Q: The target is an enoyl-CoA hydratase/isomerase family protein from Endozoicomonadaceae.

Target sequence: MSVLDIAKETGVTTAVLNNPPANVLTIDLINEVNQFLASVDRDPDTKVVIFKSANPLFFSAHFDLNLINGTPDGQAGCMAFSQMIKKLKQLKPLSIAIVDGCARGGGDEFVMACDLSFGTENAVFAQPEIGVNIPTGGQGGGGNTPVVWGAVKRCSLY

Starting minibinder: MASLYEILSKRKEITEKIGPNKKKIEDFLGENKKKFEINKKTLRIKVSSEEEALEIFEALLKILQ

Folding the sequences together gives this model.
């Protein structure tokens, strides 16, 4: 079953993250986003891409921590995520994230890679990977300051 | 809306225009009482709904053009 629901209208293509329970950026979701980005980048009819979530609590909880394990498969997953972020920043269509829940770590990196982002009163933008995403220490993304719109408590569930 | 699609086809120009247009964006958002954050790479705006997000997006495209 697809974890990215795609709807195309004239000029606008919407991609809805739908990877229960928290839209963790698993390899499956990363691969579907990468395929989507390649598709819209070559589509002359798509001028705007909108990312939003099927989950009212999470835009994306974070990058799949099981891929941060020092193995070749884990490294390939990290590379696929990095390529996704790079592609998103260089996408020909304008990209928008509409966030109505938590966007943490890799999920917030996803949002920040879009040209514009909007957060509702339910949105929480955080870099919780301090001590979470890198088992051997170190902070994710140097120079980033977390922005919190709402309560962080519900983001800690995942 | 005069050539929204022409505006959208110039993505690189829009991205490069956020920094130079920071004051215009801040003035527009302030006049409309919106909370926001602008850093080197992104513009993040607090809204009450998806519908408002799209309305603000269209207005910002005119400012950045």
């Amino acid at each position: 079953m697809s974890v990215l629901d795609i709807a195309k209208e004239t000029g606008v293509t919407t991609a809805v993250l739908n990877n229960p329970p928290a839209n963790v950026l698993t390899i499956d979701l990363i691969n579907e986003v990468n395929q989507f980005l390649a598709s819209v980048d070559r589509d002359p009819d798509t001028k705007v891409v909108i990312f939003k979530s099927a989950n009212p609590l999470f835009f994306s909880a974070h990058f799949d921590l099981n891929l941060i394990n020092g193995t070749p498969d884990g490294q390939a997953g990290c590379m696929a995520f990095s390529q996704m972020i790079k592609k998103l920043k260089q996408l020909k269509p304008l990209s928008i994230a509409i966030v109505d829940g938590c966007a943490r770590g890799g999920g917030d990196e996803f949002v920040m890679a879009c040209d514009l982002s909007f957060g509702t009163e339910n949105a929480v933008f955080a870099q919780p990977e301090i001590g979470v995403n890198i088992p051997t220490g170190g902070q994710g993304g140097g120079g980033n300051t977390p922005v919190v719109w709402g309560a962080v408590k519900r983001c800690s569930l995942y | 809306m005069a050539s929204l699609y022409e505006i959208l086809s110039k993505r690189k120009e829009i991205t490069e225009k956020i920094g130079p247009n920071k004051k215009k964006i801040e003035d527009f958002l302030g006049e409309n009482k919106k909370k926001f954050e602008i850093n080197k790479k992104t513009l993040r705006i607090k809204v009450s709904s998806e519908e408002e997000a799209l309305e603000i997006f269209e207005a910002l495209l005119k400012i950045l053009q």

A: All structures and binding effects here are model predictions, and experiments might show something different.

Q: The first round is L8I+I14F. The binder's L8, in a loop, rests against target K47 and V48, while I14, in helix 2, touches target L94. How does it fare?

A: It ranks better and becomes the parent. I8 only grazes K47 and V48, but F14 reaches both L94 and L116, and binder L43 gains a backbone hydrogen bond to target D115. The larger ring may cover those leucines more fully, though neither replacement is tested alone.

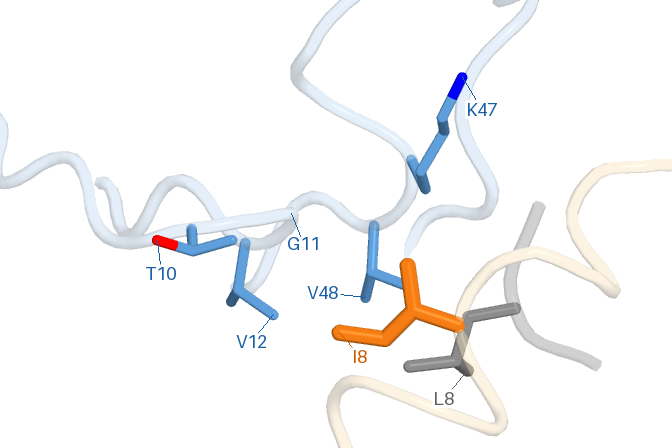
L8I near target K47 and V48, with the old binder laid onto the new pose; close-ups show the old side chain in gray, the new in orange and target residues in blue. In every panel, a dashed line is a polar contact in that particular model; only those that persist from model to model count as bonds in the text.

Q: What about I56F, in helix 4, where the isoleucine leans on target F118?

A: Computed binding goes down sharply, so the parent stays. F56 still meets F118, but the binder shifts, and that new bond from L43 to D115 is lost. The ring is probably too bulky for this spot.

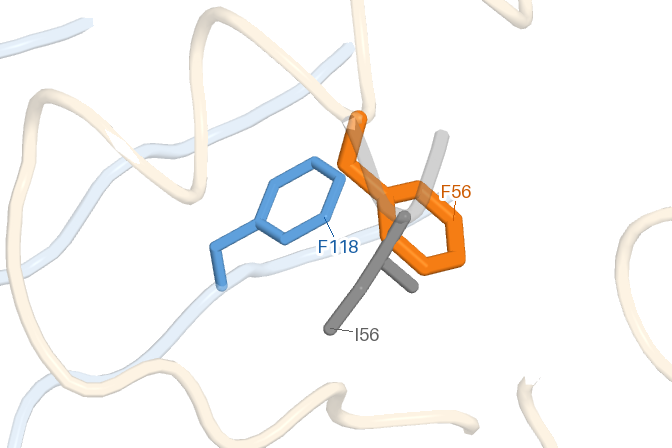
I56F beside target F118.

Q: Next is M1K+V47K. Binder M1 has no lasting contact. V47, in a loop, touches target F118 and T120 and forms a backbone hydrogen bond with G119.

A: The pair ranks far worse, and the model cannot place the binder reliably. V47K is the likelier cause, since it brings a charge to a nonpolar contact, but the two are not separated.

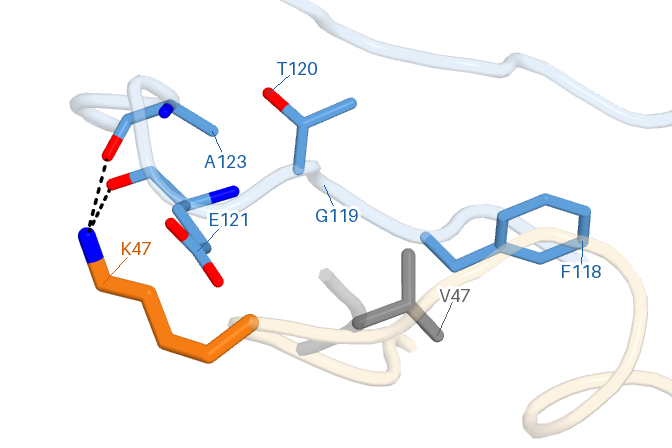
V47K with target F118, G119 and T120.

Q: And Y5A+F14Y? Y5, in helix 1, lies against target V12, and F14 against target L94 and L116.

A: This is predicted to be harmful. A5 touches target G11 instead, Y14 keeps both leucines, and binder F57 loses target V48. Removing the ring at 5 or adding a hydroxyl near the leucines could each weaken the nonpolar contact.

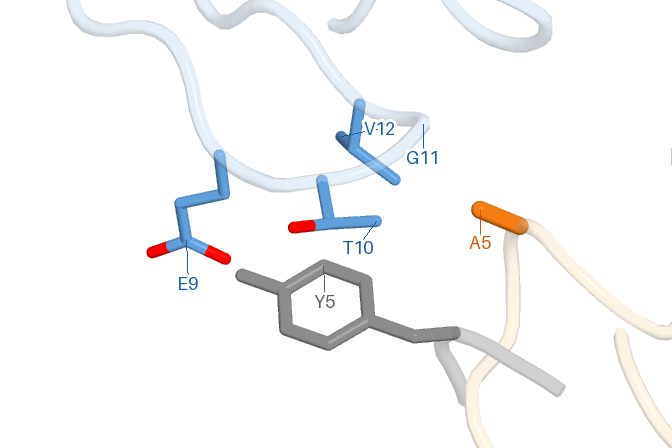
Y5A near target T10, G11 and V12.

Q: What does T15K+E50I do? T15, in helix 2, touches target D115. E50, in helix 4, contacts target I98 and forms a salt bridge with target K52.

A: By the model, this variant is less likely to bind. K15 gains a salt bridge to D115, a hydrogen bond to the target's L91 backbone and contact with L94. The isoleucine keeps I98 but gives up K52. Losing that charge pair may outweigh the gains, or lysine may simply suit position 15 poorly.

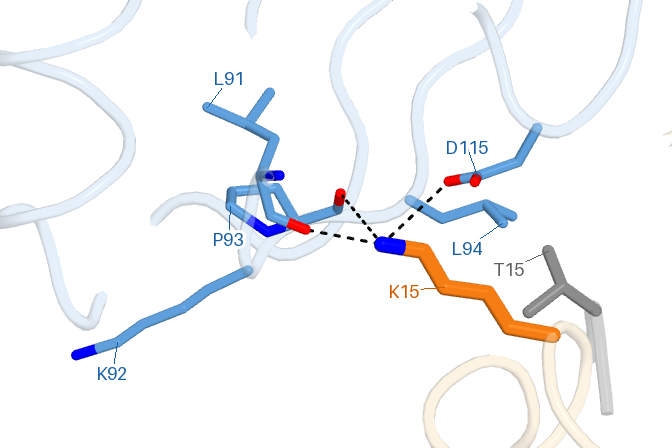
T15K among target L91, L94 and D115.

Q: Now T15L+E37I. T15 again starts against target D115, and E37, in strand 1, has no consistent partner.

A: Computed binding goes up, and both replacements enter the parent. L15 touches target L94 as well as D115, and I37 reaches target V147. Each adds a nonpolar contact, so either or both could be responsible.

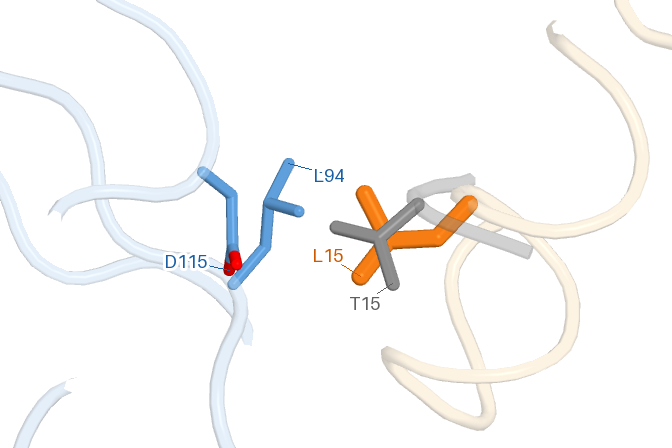
T15L beside target L94 and D115.

Q: What happens with R11A? This helix 2 arginine forms a salt bridge with target D115, hydrogen-bonds to the target's K89 backbone and runs along K92, P93 and L94.

A: It ranks worse. A11 retains only L94, and binder Y5 and I8 lose contacts too. The neighboring binder K12 takes up bonds to target D115 and L91, but apparently cannot make up for the arginine's reach and hydrogen bonding.

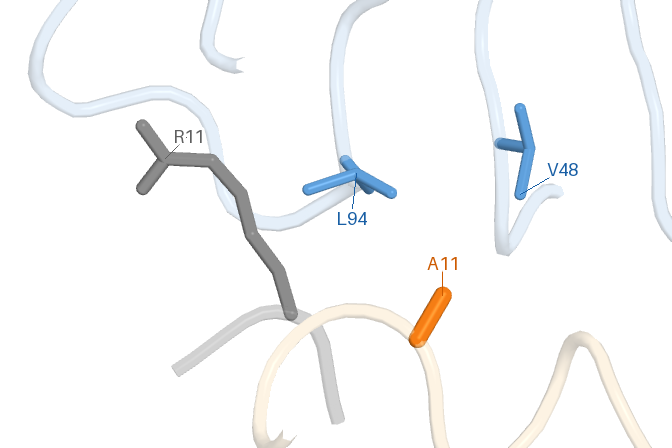
R11A near target V48 and L94, with the old binder laid onto the new pose.

Q: How about T42N+L54F? T42, in strand 2, makes no regular contact, and L54, in helix 4, just brushes target I50 and I98.

A: The ranking is about level, and the parent is kept. N42 skims target M112 and S117, while F54 settles against I50 and I98. Binder A53 loses I98 and Y5 loses target V12 and V48, so gains and losses may cancel.

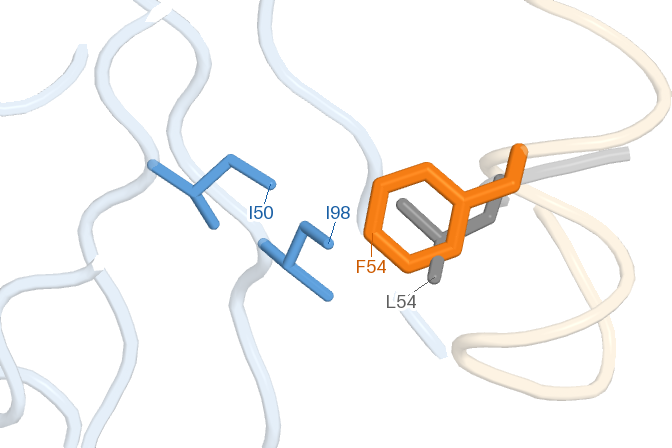
L54F beside target I50 and I98.

Q: Suppose R11A+T42N are combined, replacing the arginine bonded to target K89 and D115 and the threonine with no steady partner?

A: Computed binding goes down. A11 again holds only target L94, and N42 comes faintly into contact with target M112 and C114. This resembles R11A alone, suggesting that the missing arginine accounts for the drop.

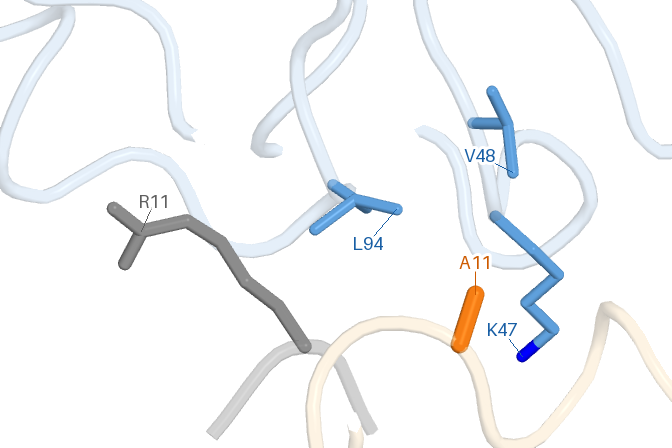
R11A near target K47, V48 and L94, with the old binder laid onto the new pose.

Q: And R11A+I45V? R11 grips target K89 and D115. I45, in strand 2, makes backbone hydrogen bonds with target S117 and G119 and rests its side chain on F118.

A: The model finds this much less likely to bind. A11 is left with L94, while V45 keeps the isoleucine's partners. The drop exceeds that of R11A alone, so the shorter valine probably adds a cost, perhaps through a looser fit against F118.

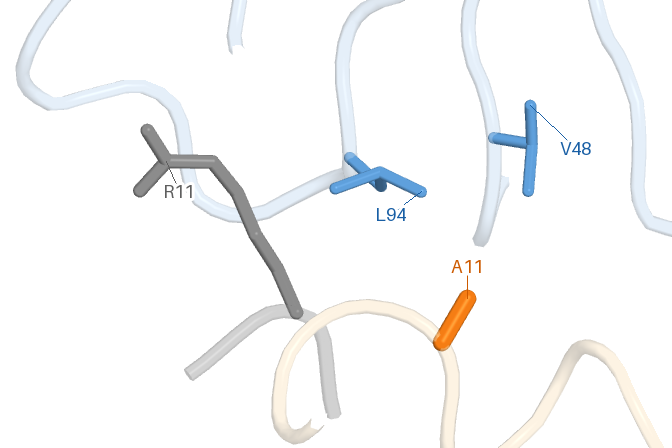
R11A by target V48 and L94, with the old binder laid onto the new pose.

Q: L43H+R44L also falls in strand 2. L43 touches target L116 and pairs its backbone with S117. R44 has a salt bridge to target D108, a hydrogen bond to S117 and contact with F125.

A: It is predicted to be very harmful, and no dependable binding arrangement emerges. A polar ring replaces a nonpolar contact, and leucine cannot pair with D108. Either change might unsettle the strand.

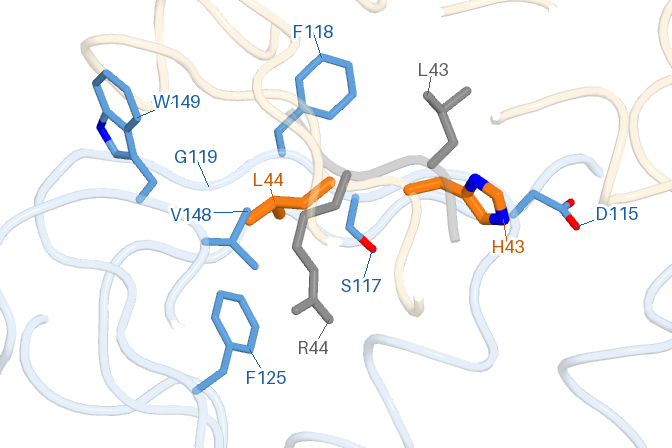
L43H+R44L with target S117, F118 and F125.

Q: What about T42N by itself, where the threonine has no lasting hold on the target?

A: It is predicted to be harmless but no help, and is not carried forward. N42 only grazes target M112 and S117, probably too lightly to matter.

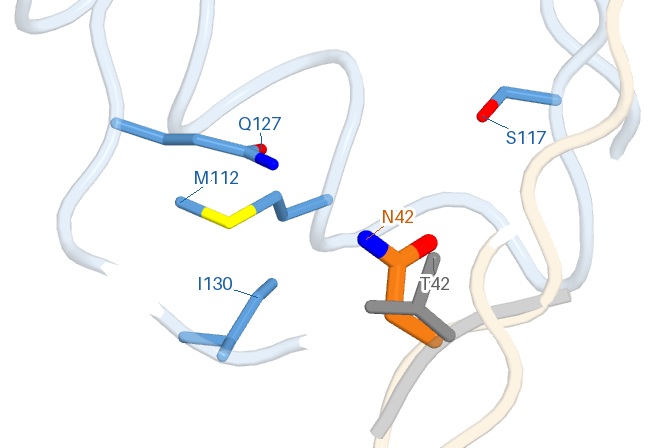
T42N near target M112 and S117.

Q: Next comes R11L+R44S. R11 bonds to target D115 and the K89 backbone, and R44 to target D108 and S117.

A: Computed binding falls steeply, with no trustworthy placement of the binder. Neither new residue can form a salt bridge, and losing both charge pairs plausibly removes anchors from helix and strand together. The share due to R44S is unknown.

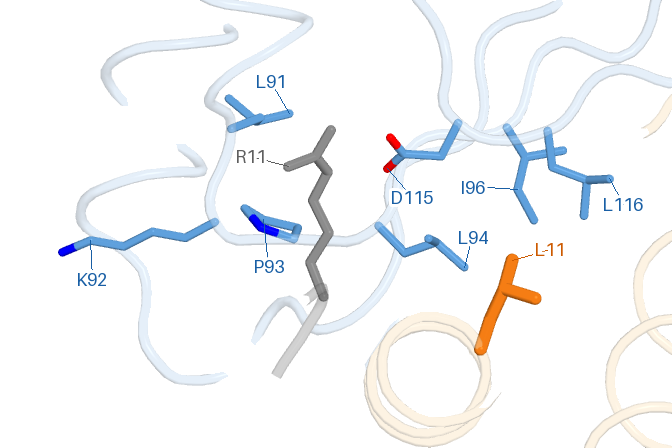
R11L near target L91, L94 and D115, with the variant laid onto the parent's pose.

Q: What of E50D+I56F? E50 contacts target I98 and pairs with target K52, and I56 sits against target F118.

A: This ranks far worse. D50 keeps the salt bridge but loses I98, and F56 hardly reaches F118. I56F alone caused a large drop in an earlier parent, so it may explain this one, leaving the aspartate's effect uncertain.

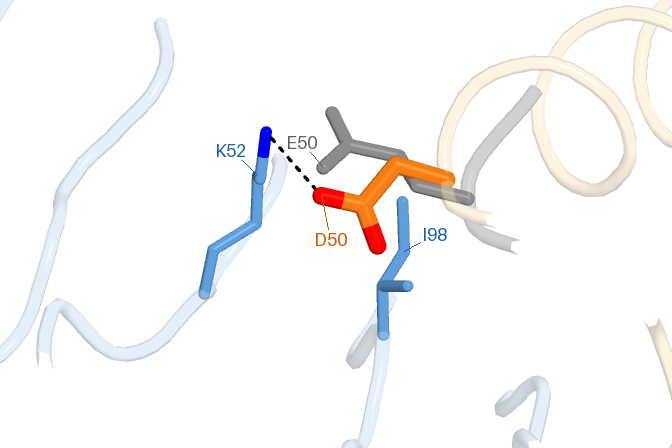
E50D beside target K52 and I98.

Q: And A53I+L60V, both in helix 4? A53 nestles against target I98 and F118, while L60 has no steady target contact.

A: The variant is far less likely to bind, by the model. I53 touches the same residues and V60 stays clear of the target, but binder E50 loses its close fit against K52 and F57 loses target V48. The bulkier isoleucine may prop the helix away, although V60 could also disturb the binder's fold.

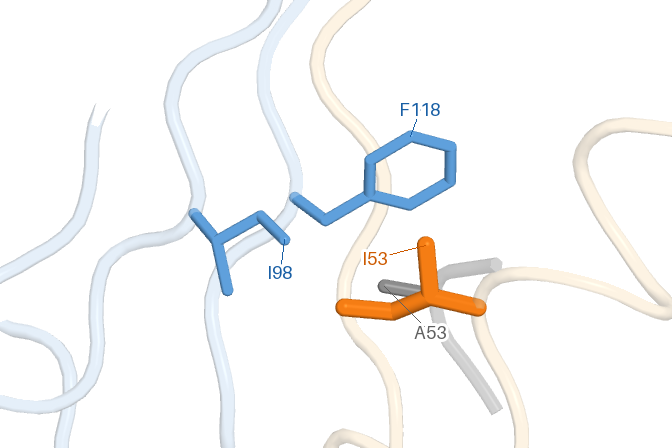
A53I beside target I98 and F118.

Q: What does K10S do? The lysine lies in the loop before helix 2, with no consistent target contact.

A: It is predicted to be helpful and joins the parent. S10 makes no steady contact either, so the contacts do not explain the improvement.

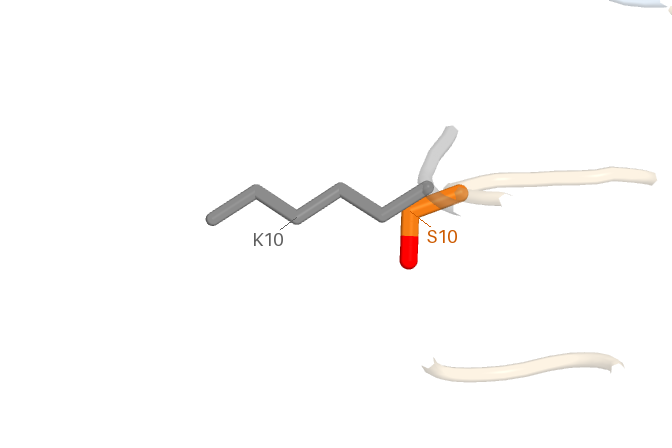
K10S, with no target residue close enough to be drawn.

Q: Then K46H, in strand 2, where the lysine forms a salt bridge with target E121 and lies against target W149?

A: Computed binding is essentially unchanged, and the parent keeps its lysine. H46 loses the salt bridge but still meets W149, which suggests that this charge pair is dispensable.

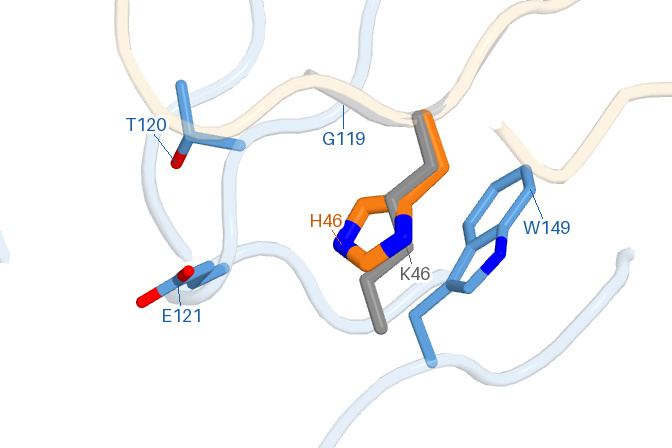
K46H near target E121 and W149.

Q: How does T42N+I45V fare? T42 lacks a regular partner, while I45 touches target F118 and makes backbone bonds to S117 and G119.

A: It ranks worse. N42 hydrogen-bonds to the target's M112 backbone, V45 keeps the same partners, and binder I8 loses target L94. T42N was neutral in the previous parent, so suspicion falls on valine, as it did alongside R11A. The contacts show no clear fault at position 45.

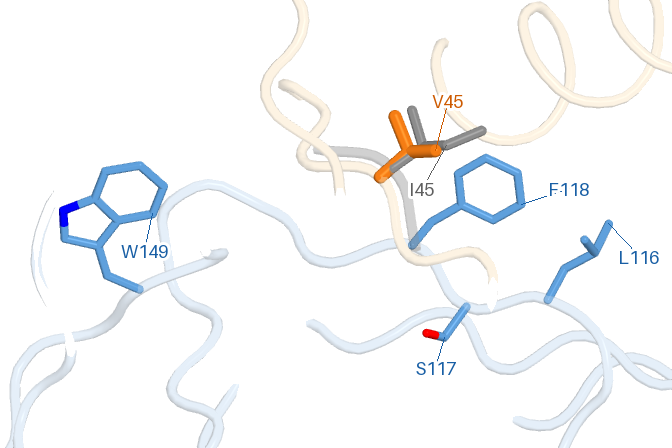
I45V with target L116, S117 and F118.

Q: Which design comes out best overall?

A: The one carrying L8I+K10S+I14F+T15L+E37I. It ranks far better than the start, and the model is confident in its interface.

Final sequence: MASLYEIISSRKEFLEKIGPNKKKIEDFLGENKKKFIINKKTLRIKVSSEEEALEIFEALLKILQ

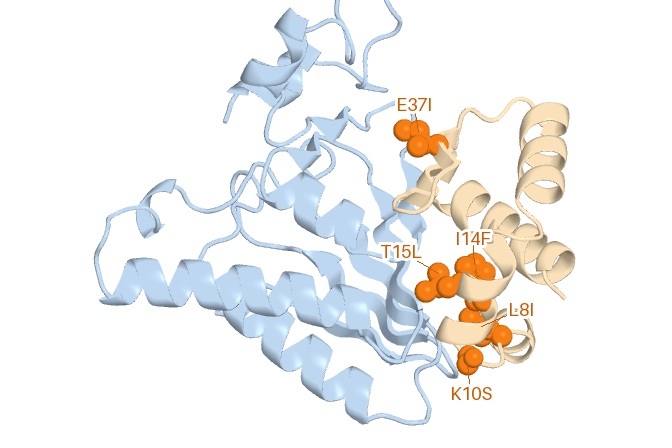
The whole final complex, with the target pale blue, the binder pale orange and side chains that differ from the start as orange spheres.

Q: What does this target want from a binder?

A: The predictions favor a strand, binder residues 43 to 47, that pairs its backbone with target S117 and G119. It should present nonpolar L43, I45 and V47 toward target L116 and F118, with isoleucine apparently better than valine at 45. Alongside, helix 4 covers the patch around target I98 and F118 with small A53, aliphatic I56 and aromatic F57.

They also favor arginine at binder 11, reaching target D115 and the nearby loop backbone. Keeping R44 for target D108 and E50 for target K52 looks prudent, though neither was replaced alone. Nonpolar F14 and L15 near target L94, Y5 against target V12, and I8 and I37 belong to the best design, but their separate contributions are unresolved. Serine is preferred to lysine at 10, while 42 and 46 tolerate the replacements tried.

The predictions argue against removing R11 or putting phenylalanine at 56 and, less directly, against bulk at 53 or charge at 47. Extra contacts alone do not guarantee better computed binding.